The binder covers a patch of bacterial 3-deoxy-manno-octulosonate cytidylyltransferase made up of an exposed helix, the loop and strand that follow it, and the edges of neighbouring elements. This surface mixes nonpolar side chains and accessible backbone with both basic and acidic residues.

Target sequence: MKVLGVIPARYASTRLPGKPLADICGKTLVRRVYERASLSPILHRLVVATDDERIAHEVRSFGGNCVLTSPDHPNGTCRAAEAAEKEDADVVINIQGDEPFLDPVMIDETASLLSEDGSALSSTLCEPLADPESIRNPNVVKVVMDRFGSALYFSRSVIPYPRVETGVPVYRHIGIYGFRREFLFTYASLPPTPLSAAESLEQLRILEHGYSMKVAVTRGRCGPSVDTPEDLENVRTIFRGMEKE

Starting nanobody (VHH): QVQLVESGGGLVQPGGSLRLSCAASGFSFSKFSKYVLGWFRQAPGQGLEAVAAILGPDNLTYYADSVKGRFTISRDNSKNTLYLQMNSLRAEDTAVYYCAAQNLGYFDVDSRYQYWGQGTLVTVSS

Co-folded model of the target and the binder:
Amino acid sequence: MKVLGVIPARYASTRLPGKPLADICGKTLVRRVYERASLSPILHRLVVATDDERIAHEVRSFGGNCVLTSPDHPNGTCRAAEAAEKEDADVVINIQGDEPFLDPVMIDETASLLSEDGSALSSTLCEPLADPESIRNPNVVKVVMDRFGSALYFSRSVIPYPRVETGVPVYRHIGIYGFRREFLFTYASLPPTPLSAAESLEQLRILEHGYSMKVAVTRGRCGPSVDTPEDLENVRTIFRGMEKE
Amino acid sequence: QVQLVESGGGLVQPGGSLRLSCAASGFSFSKFSKYVLGWFRQAPGQGLEAVAAILGPDNLTYYADSVKGRFTISRDNSKNTLYLQMNSLRAEDTAVYYCAAQNLGYFDVDSRYQYWGQGTLVTVSS
Repeated sequence: MKVLGVIPARYASTRLPGKPLADICGKTLVRRVYERASLSPILHRLVVATDDERIAHEVRSFGGNCVLTSPDHPNGTCRAAEAAEKEDADVVINIQGDEPFLDPVMIDETASLLSEDGSALSSTLCEPLADPESIRNPNVVKVVMDRFGSALYFSRSVIPYPRVETGVPVYRHIGIYGFRREFLFTYASLPPTPLSAAESLEQLRILEHGYSMKVAVTRGRCGPSVDTPEDLENVRTIFRGMEKE
Repeated sequence: QVQLVESGGGLVQPGGSLRLSCAASGFSFSKFSKYVLGWFRQAPGQGLEAVAAILGPDNLTYYADSVKGRFTISRDNSKNTLYLQMNSLRAEDTAVYYCAAQNLGYFDVDSRYQYWGQGTLVTVSS
């Protein structure tokens, strides 16, 4: 099974312009993500997919692979689909470009959901969530699964609703995805759907068109991601602490 | 031309230790930021398994779950040599061990790693 890793990266960001090029203790954000992903033993190819020559130049400068993609893509999934058109791959892993603490085991886990079940078209990860503030936070996405590991729904609301104490964990969705290559092209072309729009969650478009997504509870560790200047400084503080040790 | 040569394999009792070495020539580990260096193994009748990998001056590492806590990957740039310290060895660690190297920007569709050693046999038996 040939596995392609794609890191979508755009220069444009209203909250943090040039985010992929932001310095984190001597390395750019895109470099830190690429280097961590490159440790995954199951990737046969790894590329940064970008619309911007400054990002492409940075990736080439540290010896990584990049491909230029259309600036007109509405999301990272369509960008990843364009990158996959030119590749000989069975599975595409969409790796978030804002995760400088990416655990490469998560790439392995996401791919395994597809290799272990030949009928599975897409996959993602979750982790148990115990902090009440995070559970209620609409920026934290929750997922519920059936007994076979297929996603039932994703929401910014608390799901399951805690009407009765049952011991069922709340699960935080982790935004890494695996796709069968041909399904990625299908998914990129699917029309908009009302629940995906209402929740502002692209992955609901898969479920709303009647396709399934496999979910596993990760053994990996997530660190903080980078979206705002405040996030960037938090991440820098963590890396500075690691350097002192 | 790049060459990788493993050494340090042999017979060891369960619970014992071995240190594998991989001497590299034809490229320098001091330019290490462009290469992922790794150890792989193949048990009799089994497929190839990734054991450990190391990248860059930061010593970013990966370990398979089956060896985590028992094996340590390291390198010595002055000797252009990669190491695998194997402690608390078990019978299931019996395999031919290979070192391998991958340039960050080069991926072969038929093989992830471009350069491979010849292998060294590790046998864990009482």

All structures and binding outcomes here come from computation, not measurement. Residues are numbered sequentially along each chain, not by an antibody scheme. Each trial is compared with the working design, the best variant so far, which is initially the starting nanobody.

## Trial 1: Positions 111 and 112

In the binder's CDR3, the mutations are Ser111 to Gly and Arg112 to Glu. Ser111 has no persistent contact, while Arg112 hydrogen-bonds to the backbone of target Ser38, Ser40 and Leu43. The pair is expected to reduce affinity sharply, and no reliable binding mode emerges. Glutamate cannot donate arginine's hydrogen bonds, and glycine may loosen the loop; either could be responsible.

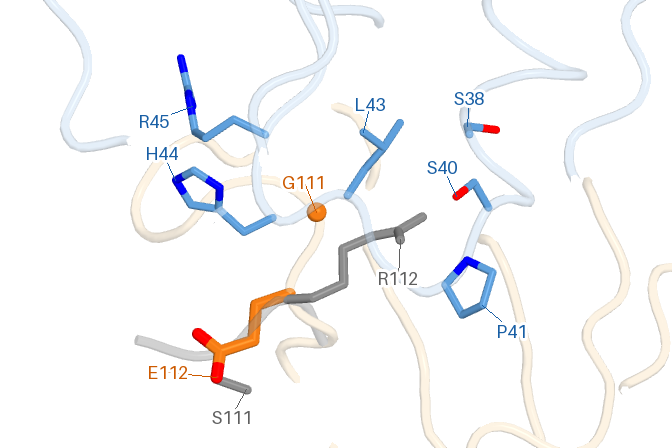
Arg112 to Glu and Ser111 to Gly are overlaid on the earlier pose near target Ser38, Ser40 and Leu43, with old side chains gray, new ones orange and target residues blue. Throughout, dashed lines are the polar contacts of just the one model drawn; the text goes by what most predictions agree on, which may be fewer bonds.

## Trial 2: Position 58

Asp58 to Glu lengthens a CDR2 side chain that forms a salt bridge with target Lys27 and lies near the like-charged Glu35. The mutation is expected to enhance affinity and enters the working design. Both charge interactions persist. Elsewhere, binder Gly105 gains a backbone hydrogen bond to target Asn65, and binder Arg112 loses its bond to Leu43. The extra reach may let the salt bridge form with less strain.

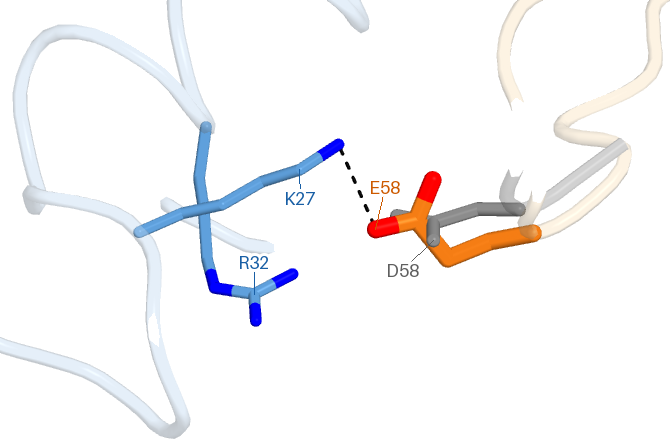
Asp58 to Glu is shown with target Lys27 and Arg32.

## Trial 3: Position 109

Val109 to Pro replaces a CDR3 residue resting against target Lys2. Predicted affinity is essentially unchanged, so valine stays. Proline only grazes target Lys2 and His44, while binder Arg112 packs against Pro41 and Leu43 and regains its Leu43 backbone bond. The gains and losses may cancel.

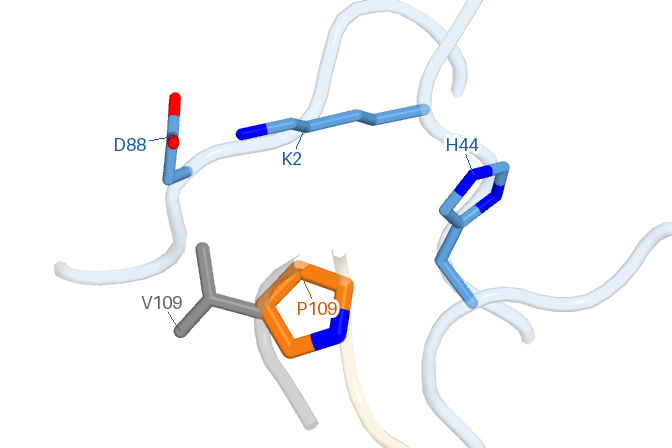
Val109 to Pro is shown with target Lys2, His44 and Asp88.

## Trial 4: Positions 53, 107 and 110

Ala53 to Leu in CDR2 accompanies Phe107 to Tyr and Asp110 to Phe in CDR3. Ala53 brushes target Leu39, Phe107 lies against His44, Arg45 and Leu46, and Asp110 has no stable partner in the working design. A large reduction in affinity is expected, with no dependable complex. All three side chains grow, so crowding is plausible, but their effects cannot be separated.

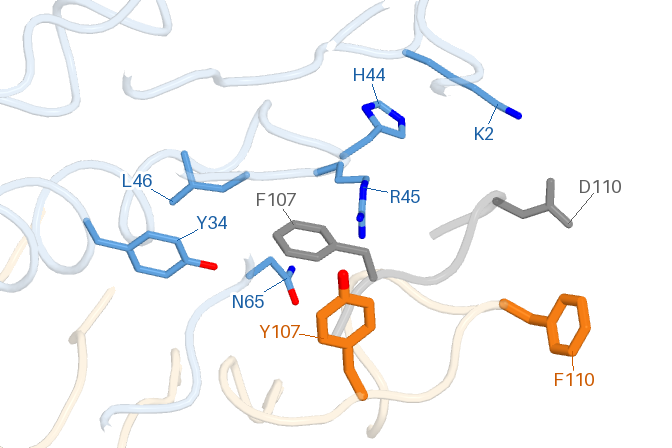
Phe107 to Tyr and Asp110 to Phe are overlaid on the earlier pose near target Lys2, His44, Arg45 and Leu46.

## Trial 5: Position 111

Ser111 to Phe puts an aromatic ring at a CDR3 position with no lasting target contact. This is expected to reduce affinity greatly, and the binder's placement becomes uncertain. Serine's contacts do not explain the loss; perhaps the loop, with its present sequence, cannot accommodate the ring.

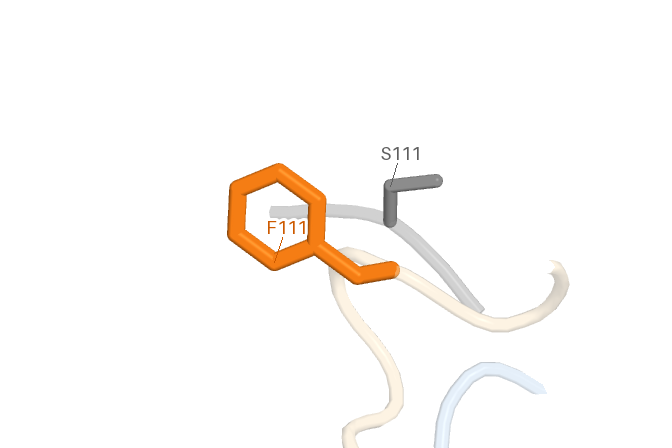
Ser111 to Phe is overlaid on the earlier pose, with no target residue close enough to draw.

## Trial 6: Positions 109 and 111

This trial combines Val109 to Pro with Ser111 to Phe. The valine touches target Lys2, and the serine has no regular partner. Expected affinity falls far below that of the working design, and no clear pose results. Proline, neutral alone, evidently does not offset the phenylalanine.

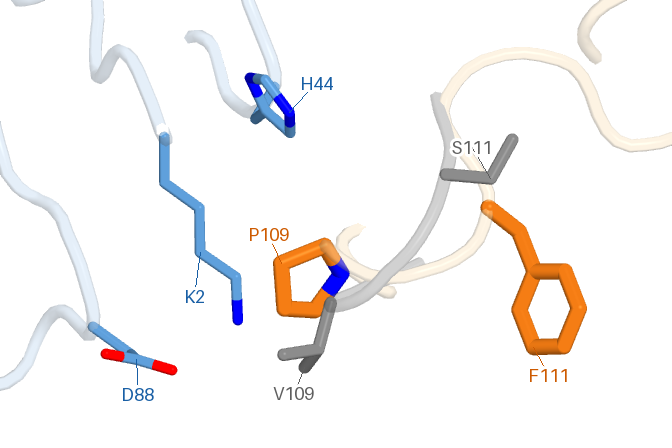
Val109 to Pro and Ser111 to Phe are overlaid on the earlier pose near target Lys2, His44 and Asp88.

## Trial 7: Positions 34, 60 and 104

Each binder CDR takes a mutation: Lys34 to Tyr, Leu60 to Met and Leu104 to Phe. Lys34 contacts target Phe62, Leu60 contacts Arg36, and Leu104 meets target Tyr34 through packing and a backbone hydrogen bond. Together they are expected to reduce affinity strongly, leaving the complex poorly defined. A rigid ring at 104 may fit badly against the helix, though the other mutations could matter as much.

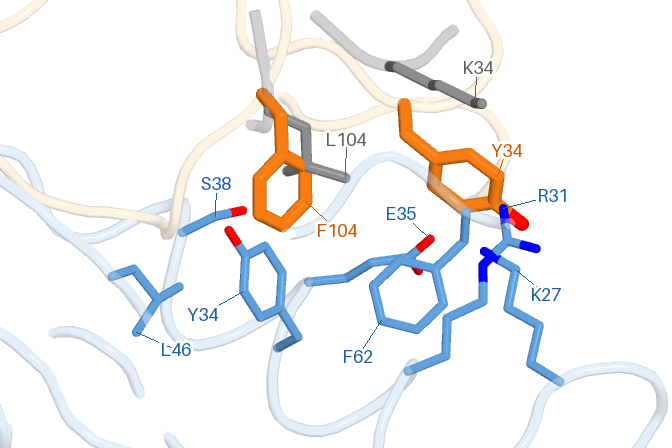
Binder Leu104 to Phe and Lys34 to Tyr are overlaid on the earlier pose near target Tyr34, Glu35 and Phe62.

## Trial 8: Position 31

Lys31 to Glu reverses a CDR1 charge that has no consistent contact with the target. No appreciable change in affinity is expected, and lysine is retained. Glutamate finds no partner either, which probably explains the indifference, although binder Arg112 loses its bond to the target's Ser38 backbone.

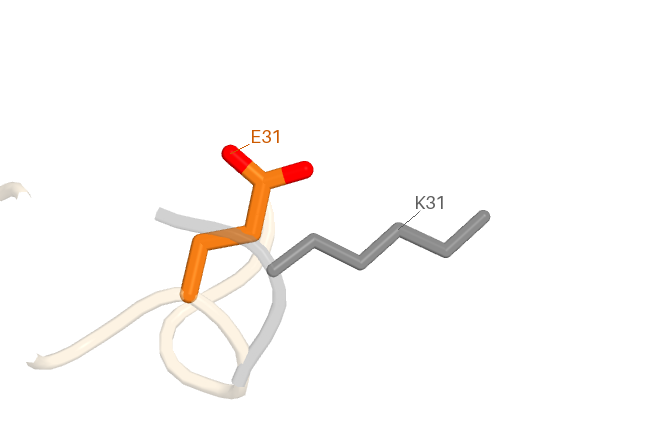
Lys31 to Glu is shown with no target residue near enough to draw.

## Trial 9: Positions 36, 104 and 105

Val36 to Ser in CDR1 joins Leu104 to Val and Gly105 to Ile in CDR3. Val36 touches target Ser38, Leu104 engages Tyr34, and the Gly105 backbone hydrogen-bonds to Gly63 and Asn65. The set is expected to reduce affinity severely, and no trustworthy pose is found. Shorter side chains at 36 and 104 may sacrifice packing, while isoleucine may hinder the close backbone approach at 105.

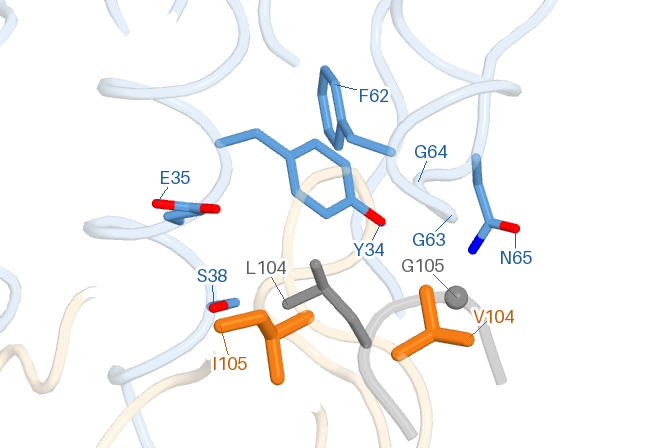
Leu104 to Val and Gly105 to Ile are overlaid on the earlier pose near target Tyr34, Gly63 and Asn65.

## Trial 10: Positions 36 and 104

Val36 to Ser is now paired with Leu104 to Trp, altering the binder residues that meet target Ser38 and Tyr34, respectively. A steep reduction in affinity is expected, with the binding mode unresolved. Tryptophan may be too bulky, but the serine shared with trial 9 could also account for both results.

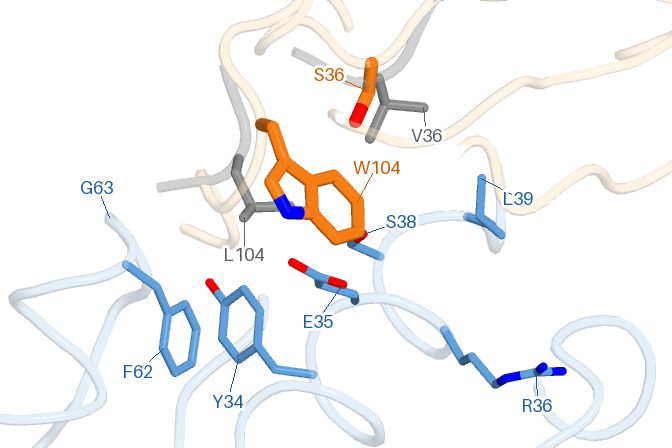
Leu104 to Trp and Val36 to Ser are overlaid on the earlier pose near target Tyr34, Ser38 and Leu39.

## Trial 11: Positions 102, 104 and 111

CDR3 receives Gln102 to Arg, Leu104 to Ile and Ser111 to Phe. Of the old residues, only Leu104 consistently touches the target, at Tyr34. The combination is expected to enhance affinity, and all three mutations are carried forward.

Arg102 hydrogen-bonds to the target's Ser38 backbone. Ile104 keeps the Tyr34 interactions and adds packing against Glu35, Ser38 and Gly63, while Phe111 covers Pro41, Ile42, Leu43 and His44. Binder Phe107 and Val109 also gain packing, but Val36 leaves target Ser38, and Arg112 loses its bonds to Ser38 and Ser40. Arg102 may take over Arg112's anchoring role in a rearranged loop, which would explain why Phe111 is now tolerated. No single mutation can be credited.

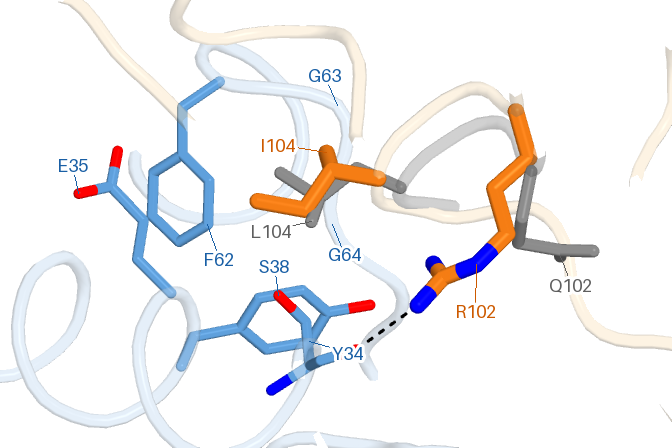
Leu104 to Ile and Gln102 to Arg are shown with target Tyr34, Glu35, Ser38 and Gly63.

## Trial 12: Positions 60 and 105

Leu60 to Thr changes the CDR2 contact with target Arg36, and Gly105 to Tyr changes the CDR3 residue bonded to Gly63 and Asn65. These are expected to reduce affinity substantially. Thr60 touches target Arg36 and Leu39, while Tyr105 hydrogen-bonds to Glu35 and packs against it, Phe62 and Gly63. However, the glycine's backbone bonds disappear, and binder Ile104 loses hold of target Tyr34. The ring probably props the loop away, at a cost the new contacts cannot repay, though threonine may contribute.

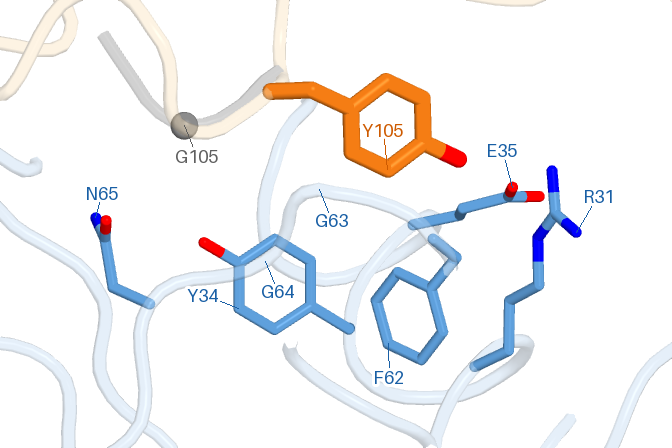
Gly105 to Tyr is shown with target Glu35, Phe62, Gly63 and Asn65.

## Trial 13: Positions 54 and 62

Ile54 to Phe and Tyr62 to Ile both fall in CDR2. Ile54 skims target Leu39, whereas Tyr62 rests on Pro41 and Pro104 and hydrogen-bonds to Asp108. Affinity is expected to drop markedly, and the binder cannot be placed reliably. Losing tyrosine's ring and hydroxyl is a likely cause, although added bulk at 54 could distort the loop.

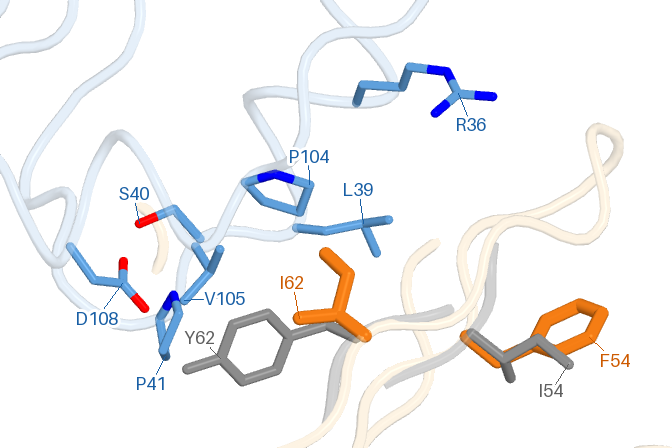
Tyr62 to Ile and Ile54 to Phe are overlaid on the earlier pose near target Leu39, Pro41, Pro104 and Asp108.

## Trial 14: Positions 54, 60 and 105

Ile54 to Phe comes with Leu60 to Pro and Gly105 to Asp. The old residues respectively graze target Leu39, pack against Arg36, and bond through the backbone to Gly63 and Asn65. This set is expected to reduce affinity heavily and yields no convincing pose. Proline may disturb the CDR2 backbone, and aspartate may crowd a space suited to glycine.

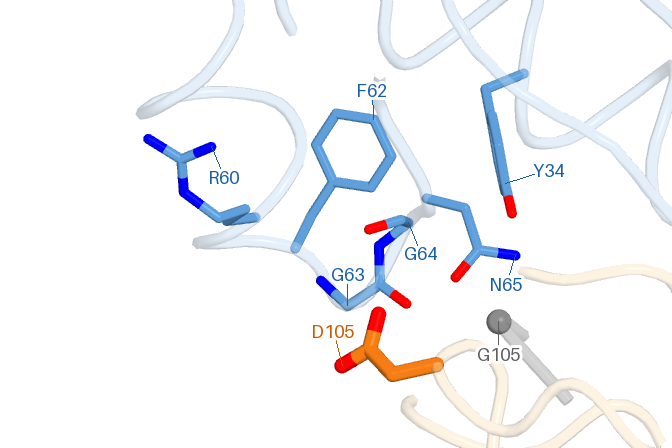
Gly105 to Asp is overlaid on the earlier pose near target Tyr34, Gly63 and Asn65.

## Trial 15: Positions 57 and 109

Pro57 to Asp in CDR2 is combined with Val109 to Pro in CDR3. Pro57 scarcely reaches target Lys27, and Val109 now has packing and a backbone hydrogen bond with His44. Enhanced affinity is expected, and both mutations join the working design.

Asp57 forms salt bridges with target Lys27 and Arg31 despite nearby Glu35, and Pro109 retains only the His44 packing. Binder Val36 and Leu60 gain packing on target Leu39, as does Tyr62 on Asp108, while Ile104 loses its Tyr34 hydrogen bond and Phe111 its Pro41 contact. The salt bridges plausibly help, but proline was tested alone only in a different CDR3, so the credit cannot be divided.

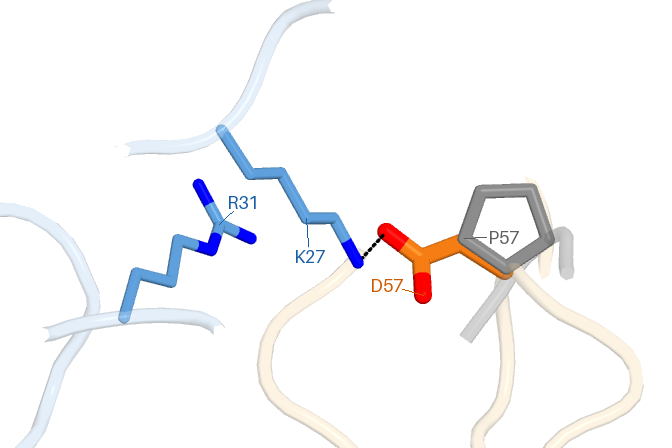
Pro57 to Asp is shown with target Lys27 and Arg31.

## The resulting design and what the target favors

The trial 15 variant is the best overall. Its mutations (Pro57 to Asp, Asp58 to Glu, Gln102 to Arg, Leu104 to Ile, Val109 to Pro and Ser111 to Phe) are together expected to enhance affinity greatly over the start, and its interface is modelled with confidence.

Final sequence: QVQLVESGGGLVQPGGSLRLSCAASGFSFSKFSKYVLGWFRQAPGQGLEAVAAILGDENLTYYADSVKGRFTISRDNSKNTLYLQMNSLRAEDTAVYYCAARNIGYFDPDFRYQYWGQGTLVTVSS

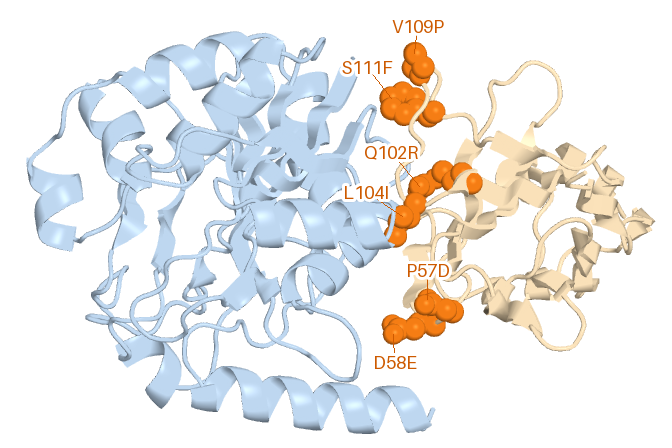
The final complex shows the target in pale blue and the binder in pale orange, with side chains that differ from the start as orange spheres.

The predictions favor acidic residues at binder positions 57 and 58, facing target Lys27, Arg31 and Arg32, while framework Asp65 pairs with target Arg219. Aliphatic binder residues at 36, 55, 60 and 104 cover the helix. Binder Tyr62 offers a ring to the target's prolines and a hydrogen bond to Asp108, and Phe107 lies along target Leu43 through Leu46.

In CDR3, they also favor glycine at 105, for backbone bonding to target Gly63 and Asn65, and an arginine that reaches the Ser38 backbone. Phe111, which is not among the final design's main contacts, is best used only alongside Arg102 and Ile104. The changes to avoid are side chains at 105, aromatics at 104, serine at 36 and loss of the tyrosine at 62, with the caveat that each was tested only in combination with other mutations.